Client: My starting design is a nanobody against a DUF4174 domain-containing protein from Terriglobus roseus. How does it sit?

Target: MKTSATALLVTASAVATGAQQAPQDLLADLHHLARPVLIFGSAGDARVNEQYSALKDHAAESNDRQMHVILLCDTPLPQFQDGGAKPEMSVATLAEQQALRKRFHVAPEAFAVILVGKDGGEKLRSDRPVTWERLQSTIDAMPMRQQEMRSKPQ

Starting nanobody: QVQLVETGGGSVQAGDSLTLSCAASERISSLISMGWYRQVPGKEREPVAALSFDRDSTNYADSVEGRFTISRDNAKNTMYLRMSSLKPEDTAVYYCAAVARRLGHLSSYYWGQGTQVTVSS

A model of the two together, with the target as the first chain:
Amino acid sequence: MKTSATALLVTASAVATGAQQAPQDLLADLHHLARPVLIFGSAGDARVNEQYSALKDHAAESNDRQMHVILLCDTPLPQFQDGGAKPEMSVATLAEQQALRKRFHVAPEAFAVILVGKDGGEKLRSDRPVTWERLQSTIDAMPMRQQEMRSKPQ
Amino acid sequence: QVQLVETGGGSVQAGDSLTLSCAASERISSLISMGWYRQVPGKEREPVAALSFDRDSTNYADSVEGRFTISRDNAKNTMYLRMSSLKPEDTAVYYCAAVARRLGHLSSYYWGQGTQVTVSS
């Protein structure tokens, strides 16, 4: 992989507009609203596509659990087919990725998947892709998810 | 809605060069990233090259590194893939892709319809 710093070295996040921008806090915007699934890696990392595909294959179930995928990779063009349901997701900017790698202690270029609860707490972490079933069972054991399930029609 | 239109595909001989273009309906400098994928019948699309706008960086698949160059012209809202030293193994439909952040933190993925590249030995 080749990473280039610009000759300007002003900011990587400000190149297009020439203005410095405050980092966006994606997790603050999702607090109490969604369960972020943070997927860290590089664009060529097959594990990023593997993890995304596990959620895409269960997109309706993921959306029912208010899961929100955050792609934290260098060039995030994930593998997917045309059409079909897609999980709720965001693609992080460089500044957002750097902030989240620091916050969650994920080394540069490392792969990781981290499930964050609606309360903002880390609920699951792995250095390898996790199955849909493991994500599902982790979420379905949470008290807030159990309350949500009790209020839904059967 | 970002519309993407690929042009520049065609049939060439091994060793030739070809440049693909991807014209976008919105300013590409406001996107998170753009890139090229390719697909051989019976296989899934695979990444070829990508450009991250806020990192000002590029990334290439191992099979094309050193032969292909991704670039952009912000004034024309166009991304390019210059392909040199083409091999029969580069035969595929090439798709342009883009990722944009929309309101409410959601990201949207946009694809072109593809352009055929055929490399004869």

Consultant: Every structure here, and every gain, loss or neutral effect, is a computational estimate rather than a measurement. Numbering runs sequentially along each chain, without an antibody scheme.

The binder's CDR2 lies against target Asp74, Thr75, Leu77, Thr93 and Leu94. In CDR3, Val99, Ser107 and Tyr109 gather around target Val91, while Arg101 forms a salt bridge with target Glu96. In the framework, Trp111 rests on target Phe80 and Arg45 pairs with target Asp82.

Client: The first trial is p.Asp54Glu/p.Leu103Arg/p.Leu106Ser. Asp54 in CDR2 lies against target Thr93 and Leu94, hydrogen bonding to the latter's backbone. In CDR3, Leu103 has no lasting contact and Leu106 grazes target His68 and Ser90. Does the variant retain, exceed or fall short of the starting binding?

Consultant: It is predicted to exceed it, and becomes the template, our best design so far. Glu54 keeps the old contacts, Arg103 stays free, and Ser106 hydrogen bonds to target Glu88. The pose shifts, with binder Arg102 replacing Arg101 as the partner of target Glu96. A hydroxyl may suit that polar spot better than leucine, but no mutation can take sole credit.

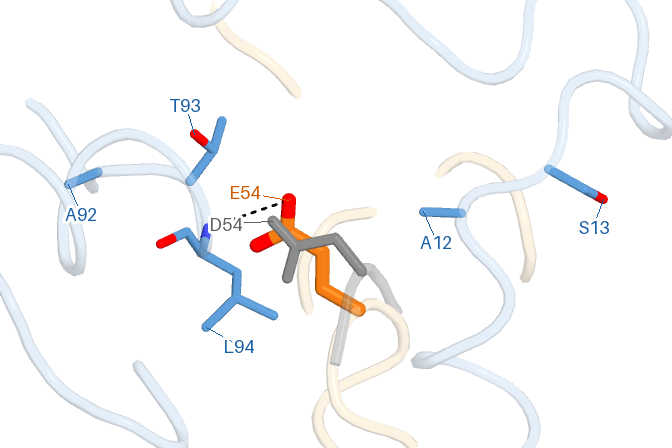
The p.Asp54Glu site beside target Ala92, Thr93 and Leu94, with the old side chain gray, the new one orange and the target blue. The close-ups each come from a single predicted structure, whose polar contacts are dashed; the description keeps to bonds found in a majority of the models.

Client: Take p.Ser57Ala/p.Thr58Ser/p.Arg102Lys. In CDR2, Ser57 brushes target Asp74 and Thr75, and Thr58 has no regular partner. Besides its salt bridge, Arg102 touches target Leu26 and hydrogen bonds to the target's Val91 backbone. Would ordering this give me a better binder?

Consultant: No, a far worse one is predicted, with no reliable placement on the target. Lysine keeps the charge but may not serve several partners as arginine's broad guanidinium group does. The other mutations could also be responsible.

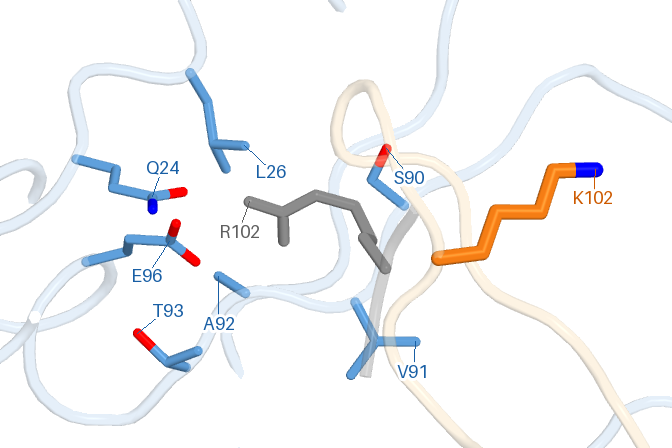
The p.Arg102Lys site with target Leu26, Val91 and Glu96.

Client: In p.Glu54Ser/p.Tyr109Ser, Glu54 starts against target Thr93 and Leu94, and Tyr109 against target Pro78, Met89 and Val91. Is this variant worse at binding than the template?

Consultant: Yes, it is modelled as much worse. Ser54 only skims target Leu94, and Ser109 touches target Gln79 instead of the hydrophobic patch. The pose moves, and binder Arg55 loses its salt bridge to target Asp74. Serine is probably too small at one or both sites.

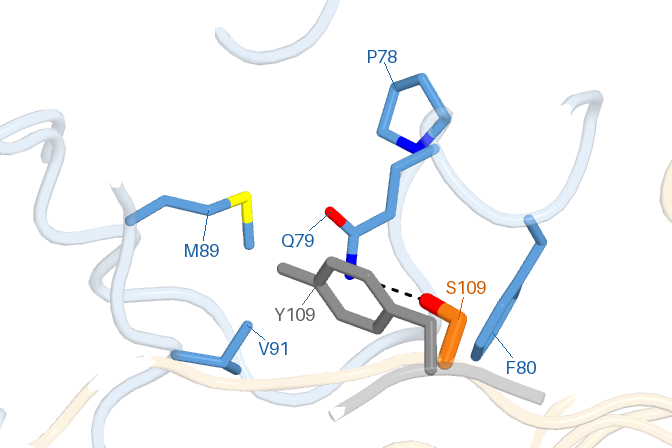
The p.Tyr109Ser site with target Pro78, Gln79, Met89 and Val91.

Client: Consider p.Ile32Val/p.Arg55Gly/p.Ser57Ala. Ile32 in CDR1 contacts target Val91, Arg55 lies along target Leu94 and pairs with Asp74, and Ser57 brushes that same aspartate. Is the interaction likely to be reinforced?

Consultant: No, it is likely to be badly undermined, and no credible complex emerges. All three side chains shrink. Losing the arginine's charge and packing is a plausible cause, though it isn't isolated.

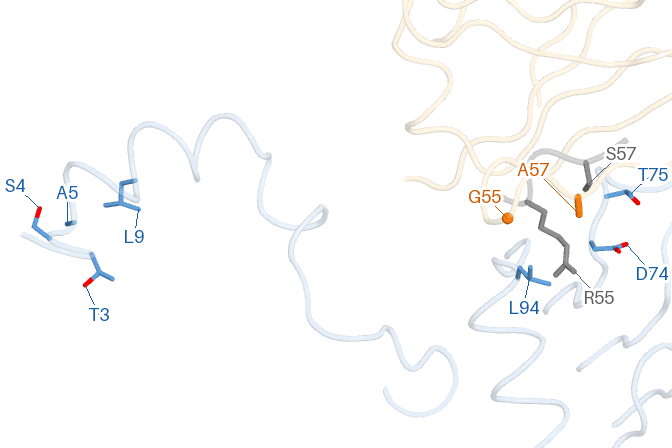
The p.Arg55Gly/p.Ser57Ala sites with target Asp74, Thr75 and Leu94.

Client: Tell me whether p.Glu54Lys affects binding. It replaces the glutamate that hydrogen bonds to the target's Leu94 backbone.

Consultant: It seems to: predicted binding weakens sharply, leaving no dependable pose. A carboxylate can accept a hydrogen bond from a backbone amide, whereas lysine's charged tip can only donate, which may explain the loss.

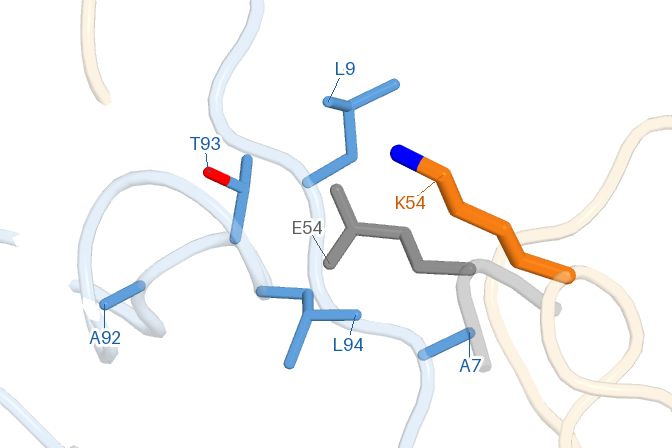
The p.Glu54Lys site with target Ala92, Thr93 and Leu94.

Client: Now p.Asp56Gly/p.Ala100Ser/p.His105Tyr. Asp56 in CDR2 and Ala100 in CDR3 make no consistent contact. His105 meets target Asp29 and Leu30, and its backbone hydrogen bonds to target His68 and Ser90. How does this compare with the template?

Consultant: Its computed binding falls short. Gly56 and Ser100 still have no partners. Tyr105 touches target Leu26 and Asp29 and keeps the Ser90 bond, but loses Leu30 and His68. The larger ring may drive the accompanying shift in pose, although the other mutations could reshape the loops.

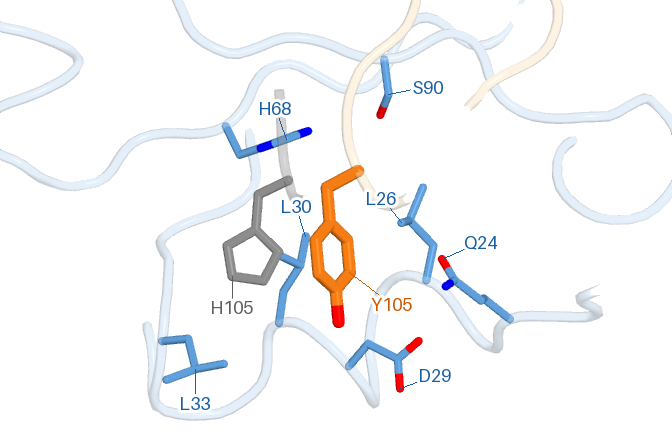
The p.His105Tyr site with target Leu26, Asp29, Leu30, His68 and Ser90.

Client: Would p.Glu54Tyr, replacing the glutamate against target Thr93 and Leu94, give me a better binder?

Consultant: No, a much poorer one is expected, and the nanobody finds no convincing position. With lysine also faring badly, I infer that the site favors a carboxylate over mere length or bulk.

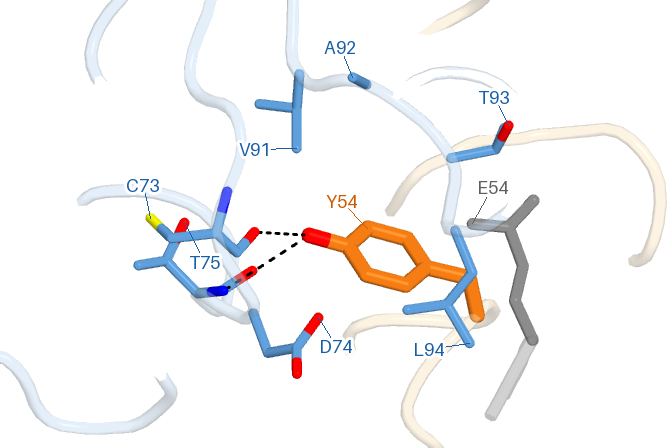
The p.Glu54Tyr site with target Asp74, Thr93 and Leu94.

Client: With p.Ile32Ala/p.Thr58Asn/p.Arg102Leu, Ile32 starts on target Val91, Thr58 is unengaged, and Arg102 links target Leu26, Val91 and Glu96. Is this variant worse than the template?

Consultant: Yes, far worse in the prediction, with no trustworthy arrangement. Leucine cannot make arginine's salt bridge or side-chain hydrogen bonds, and alanine offers less packing than isoleucine. Either could matter, and an effect at position 58 isn't excluded.

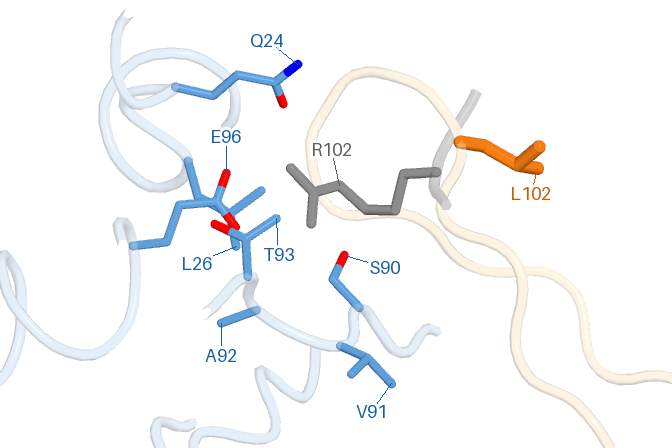
The p.Arg102Leu site, with the variant overlaid on the template's pose, near target Leu26, Val91 and Glu96.

Client: Ser57 only lightly touches target Asp74 and Thr75. Is p.Ser57Asp likely to reinforce the interaction?

Consultant: No, it is predicted to undermine it severely, and the complex has no well-defined pose. Repulsion from target Asp74 is a reasonable inference. Even a marginal position can be sensitive to charge.

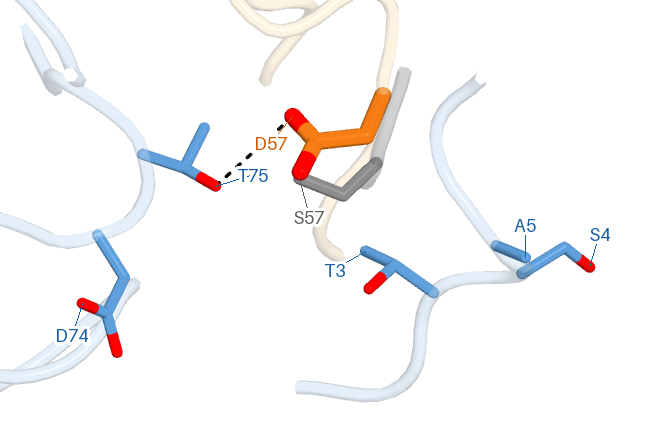
The p.Ser57Asp site with target Asp74 and Thr75.

Client: Does p.Tyr109Phe affect binding? The tyrosine covers target Pro78, Met89 and Val91.

Consultant: It seems to: modelled binding weakens. Phe109 keeps those contacts and adds target Phe80, so the contacts don't explain the decline. The hydroxyl apparently contributes something beyond the ring's packing.

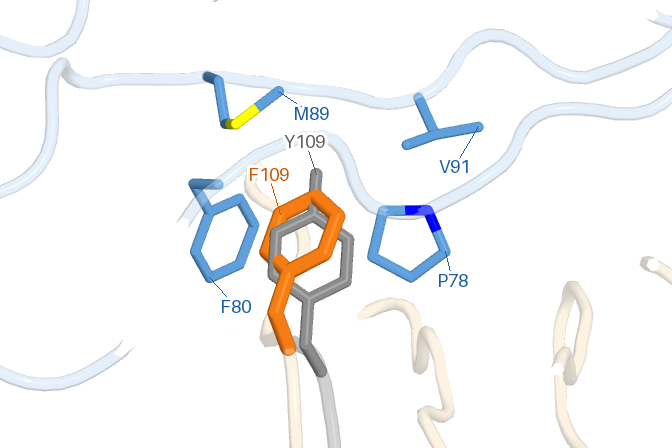
The p.Tyr109Phe site with target Pro78, Phe80, Met89 and Val91.

Client: In CDR1, Ile32 rests on target Val91 and Ser33 hydrogen bonds to the target's Pro76 backbone. Does p.Ile32Leu/p.Ser33Ile retain, exceed or fall short of the template's binding?

Consultant: It is predicted to exceed it by a wide margin, and becomes the template. Leu32 reaches target Thr93 as well as Val91, and Ile33 trades the hydrogen bond for packing against Pro76. Binder Ser57 and Asn59 gain hydrogen bonds to target Asp74 and the Thr75 backbone, respectively. Fuller hydrophobic coverage probably seats the loops better, but the credit belongs to the pair.

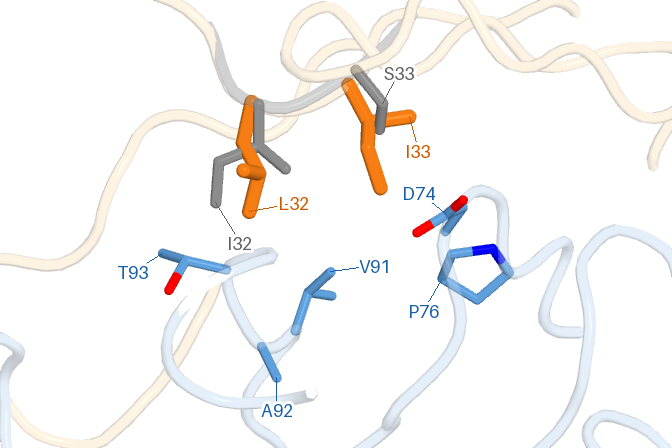
The p.Ile32Leu/p.Ser33Ile sites with target Pro76, Val91 and Thr93.

Client: Ser52 in CDR2 grazes target Asp74 and Thr75. Would ordering p.Ser52Asn give me a better binder?

Consultant: No, a roughly equivalent one is expected, so the template stands. Asn52 presses against target Asp74 and hydrogen bonds to its backbone. That bond may only repay the cost of displacing water.

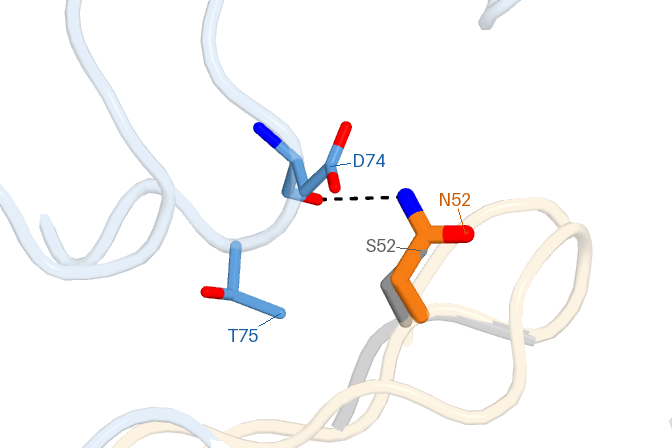
The p.Ser52Asn site with target Asp74 and Thr75.

Client: Asn59 in CDR2 touches target Gly44, Thr75 and Leu77, with a hydrogen bond to the Thr75 backbone. Is p.Asn59Leu worse at binding?

Consultant: No, it is computed to be about equivalent, and we keep Asn59. Leucine preserves the packing without the hydrogen bond. Binder Ser57 loses its bond to target Asp74, while the framework gains contacts with target Phe80, so the changes may cancel.

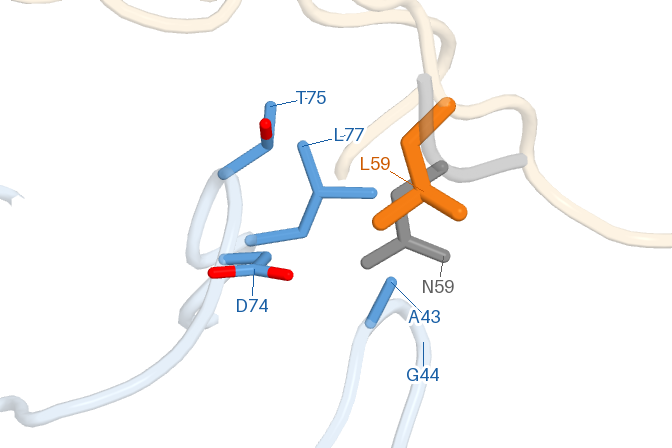
The p.Asn59Leu site with target Gly44, Thr75 and Leu77.

Client: Gly35 in CDR1 has no persistent target contact. Is the interaction likely to be reinforced by p.Gly35Asn?

Consultant: Yes, the prediction has it reinforced, and this becomes the template. Asn35 meets target Leu77, and binder Tyr37 now does too. Binder Glu44 also gains a hydrogen bond to the target's Asp82 backbone. The added side chain probably fills space that glycine leaves empty.

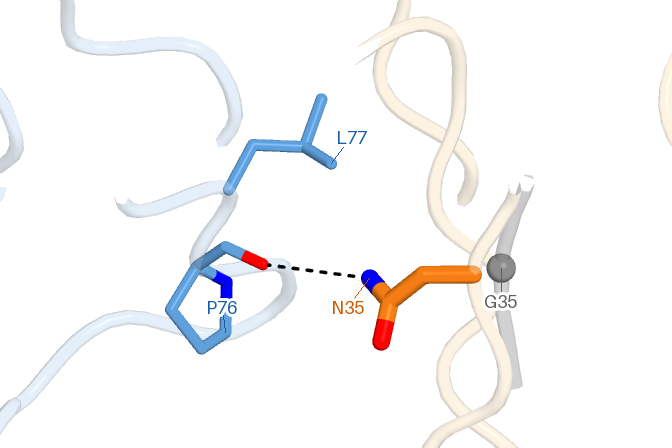
The p.Gly35Asn site with target Pro76 and Leu77.

Client: Tell me whether p.Glu54Val/p.Asn59Asp affects binding. Glu54 holds target Thr93 and Leu94, and Asn59 contacts target Gly44 and Thr75.

Consultant: It seems to: predicted binding drops steeply, with no reliable pose. Valine removes the carboxylate, consistent with the earlier losses at position 54. Asp59 may also hurt by bringing negative charge near target Asp74.

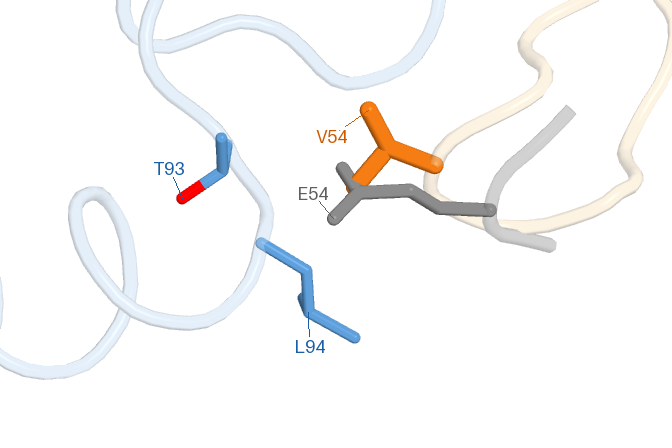
The p.Glu54Val site with target Thr93 and Leu94.

Client: Take p.Asn59Leu/p.Val99Phe/p.Ser107Tyr. Asn59 contacts target Gly44 and Thr75, and Val99 touches target Val91. Ser107 runs along target Met89, Ser90 and Val91, hydrogen bonding to the Met89 and Val91 backbones. How does this compare with the template?

Consultant: It is predicted to fall far short, and no credible complex forms. Since p.Asn59Leu alone is neutral in the preceding template, suspicion falls on the aromatic rings. One or both may crowd CDR3 away from the target strand.

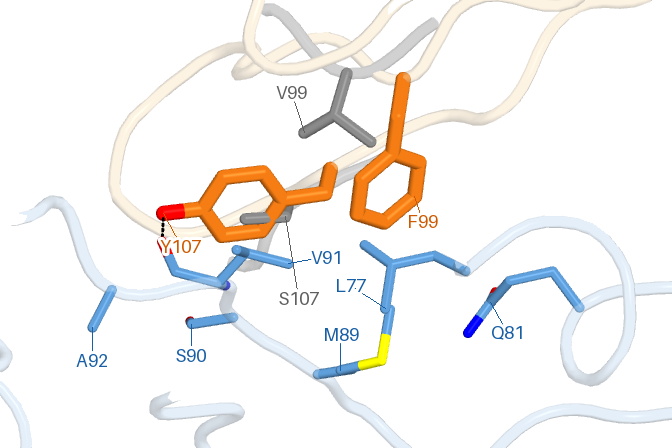
The p.Val99Phe/p.Ser107Tyr sites with target Met89, Ser90 and Val91.

Client: Which design comes out best, and what does this target want?

Consultant: The best carries p.Ile32Leu/p.Ser33Ile/p.Gly35Asn/p.Asp54Glu/p.Leu103Arg/p.Leu106Ser. It is predicted to bind far better than the start, with a confidently modelled interface.

Final nanobody: QVQLVETGGGSVQAGDSLTLSCAASERISSLLIMNWYRQVPGKEREPVAALSFERDSTNYADSVEGRFTISRDNAKNTMYLRMSSLKPEDTAVYYCAAVARRRGHSSSYYWGQGTQVTVSS

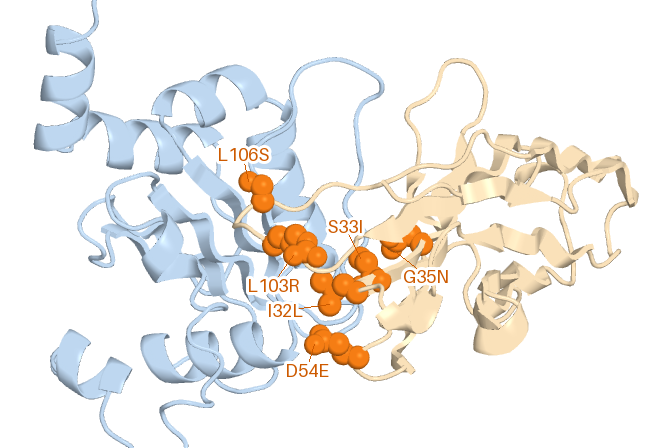
The final complex, with the target pale blue, the binder pale orange and side chains that differ from the start as orange spheres.

Consultant: The predictions favor covering the target's Pro76 to Phe80 loop and Met89 to Val91 strand. That means hydrophobic Leu32 and Ile33 together, Asn35 filling in beside target Leu77, and tyrosine at 109, supported by framework Tyr37 and Trp111.

Around that core, they favor an acidic binder residue at 54 for the target's Leu94 backbone, and a small, uncharged Ser57 beside target Asp74. On evidence from combined mutations only, they also favor Arg55 by target Asp74, Arg102 for target Glu96, His105 by target Leu30, Ser106 for target Glu88, and compact residues at 99 and 107. Binder positions 52 and 59 each tolerate an alternative, asparagine and leucine respectively.

They argue against losing the carboxylate at 54, adding one at 57, removing the hydroxyl at 109, or placing aromatic rings together at 99 and 107.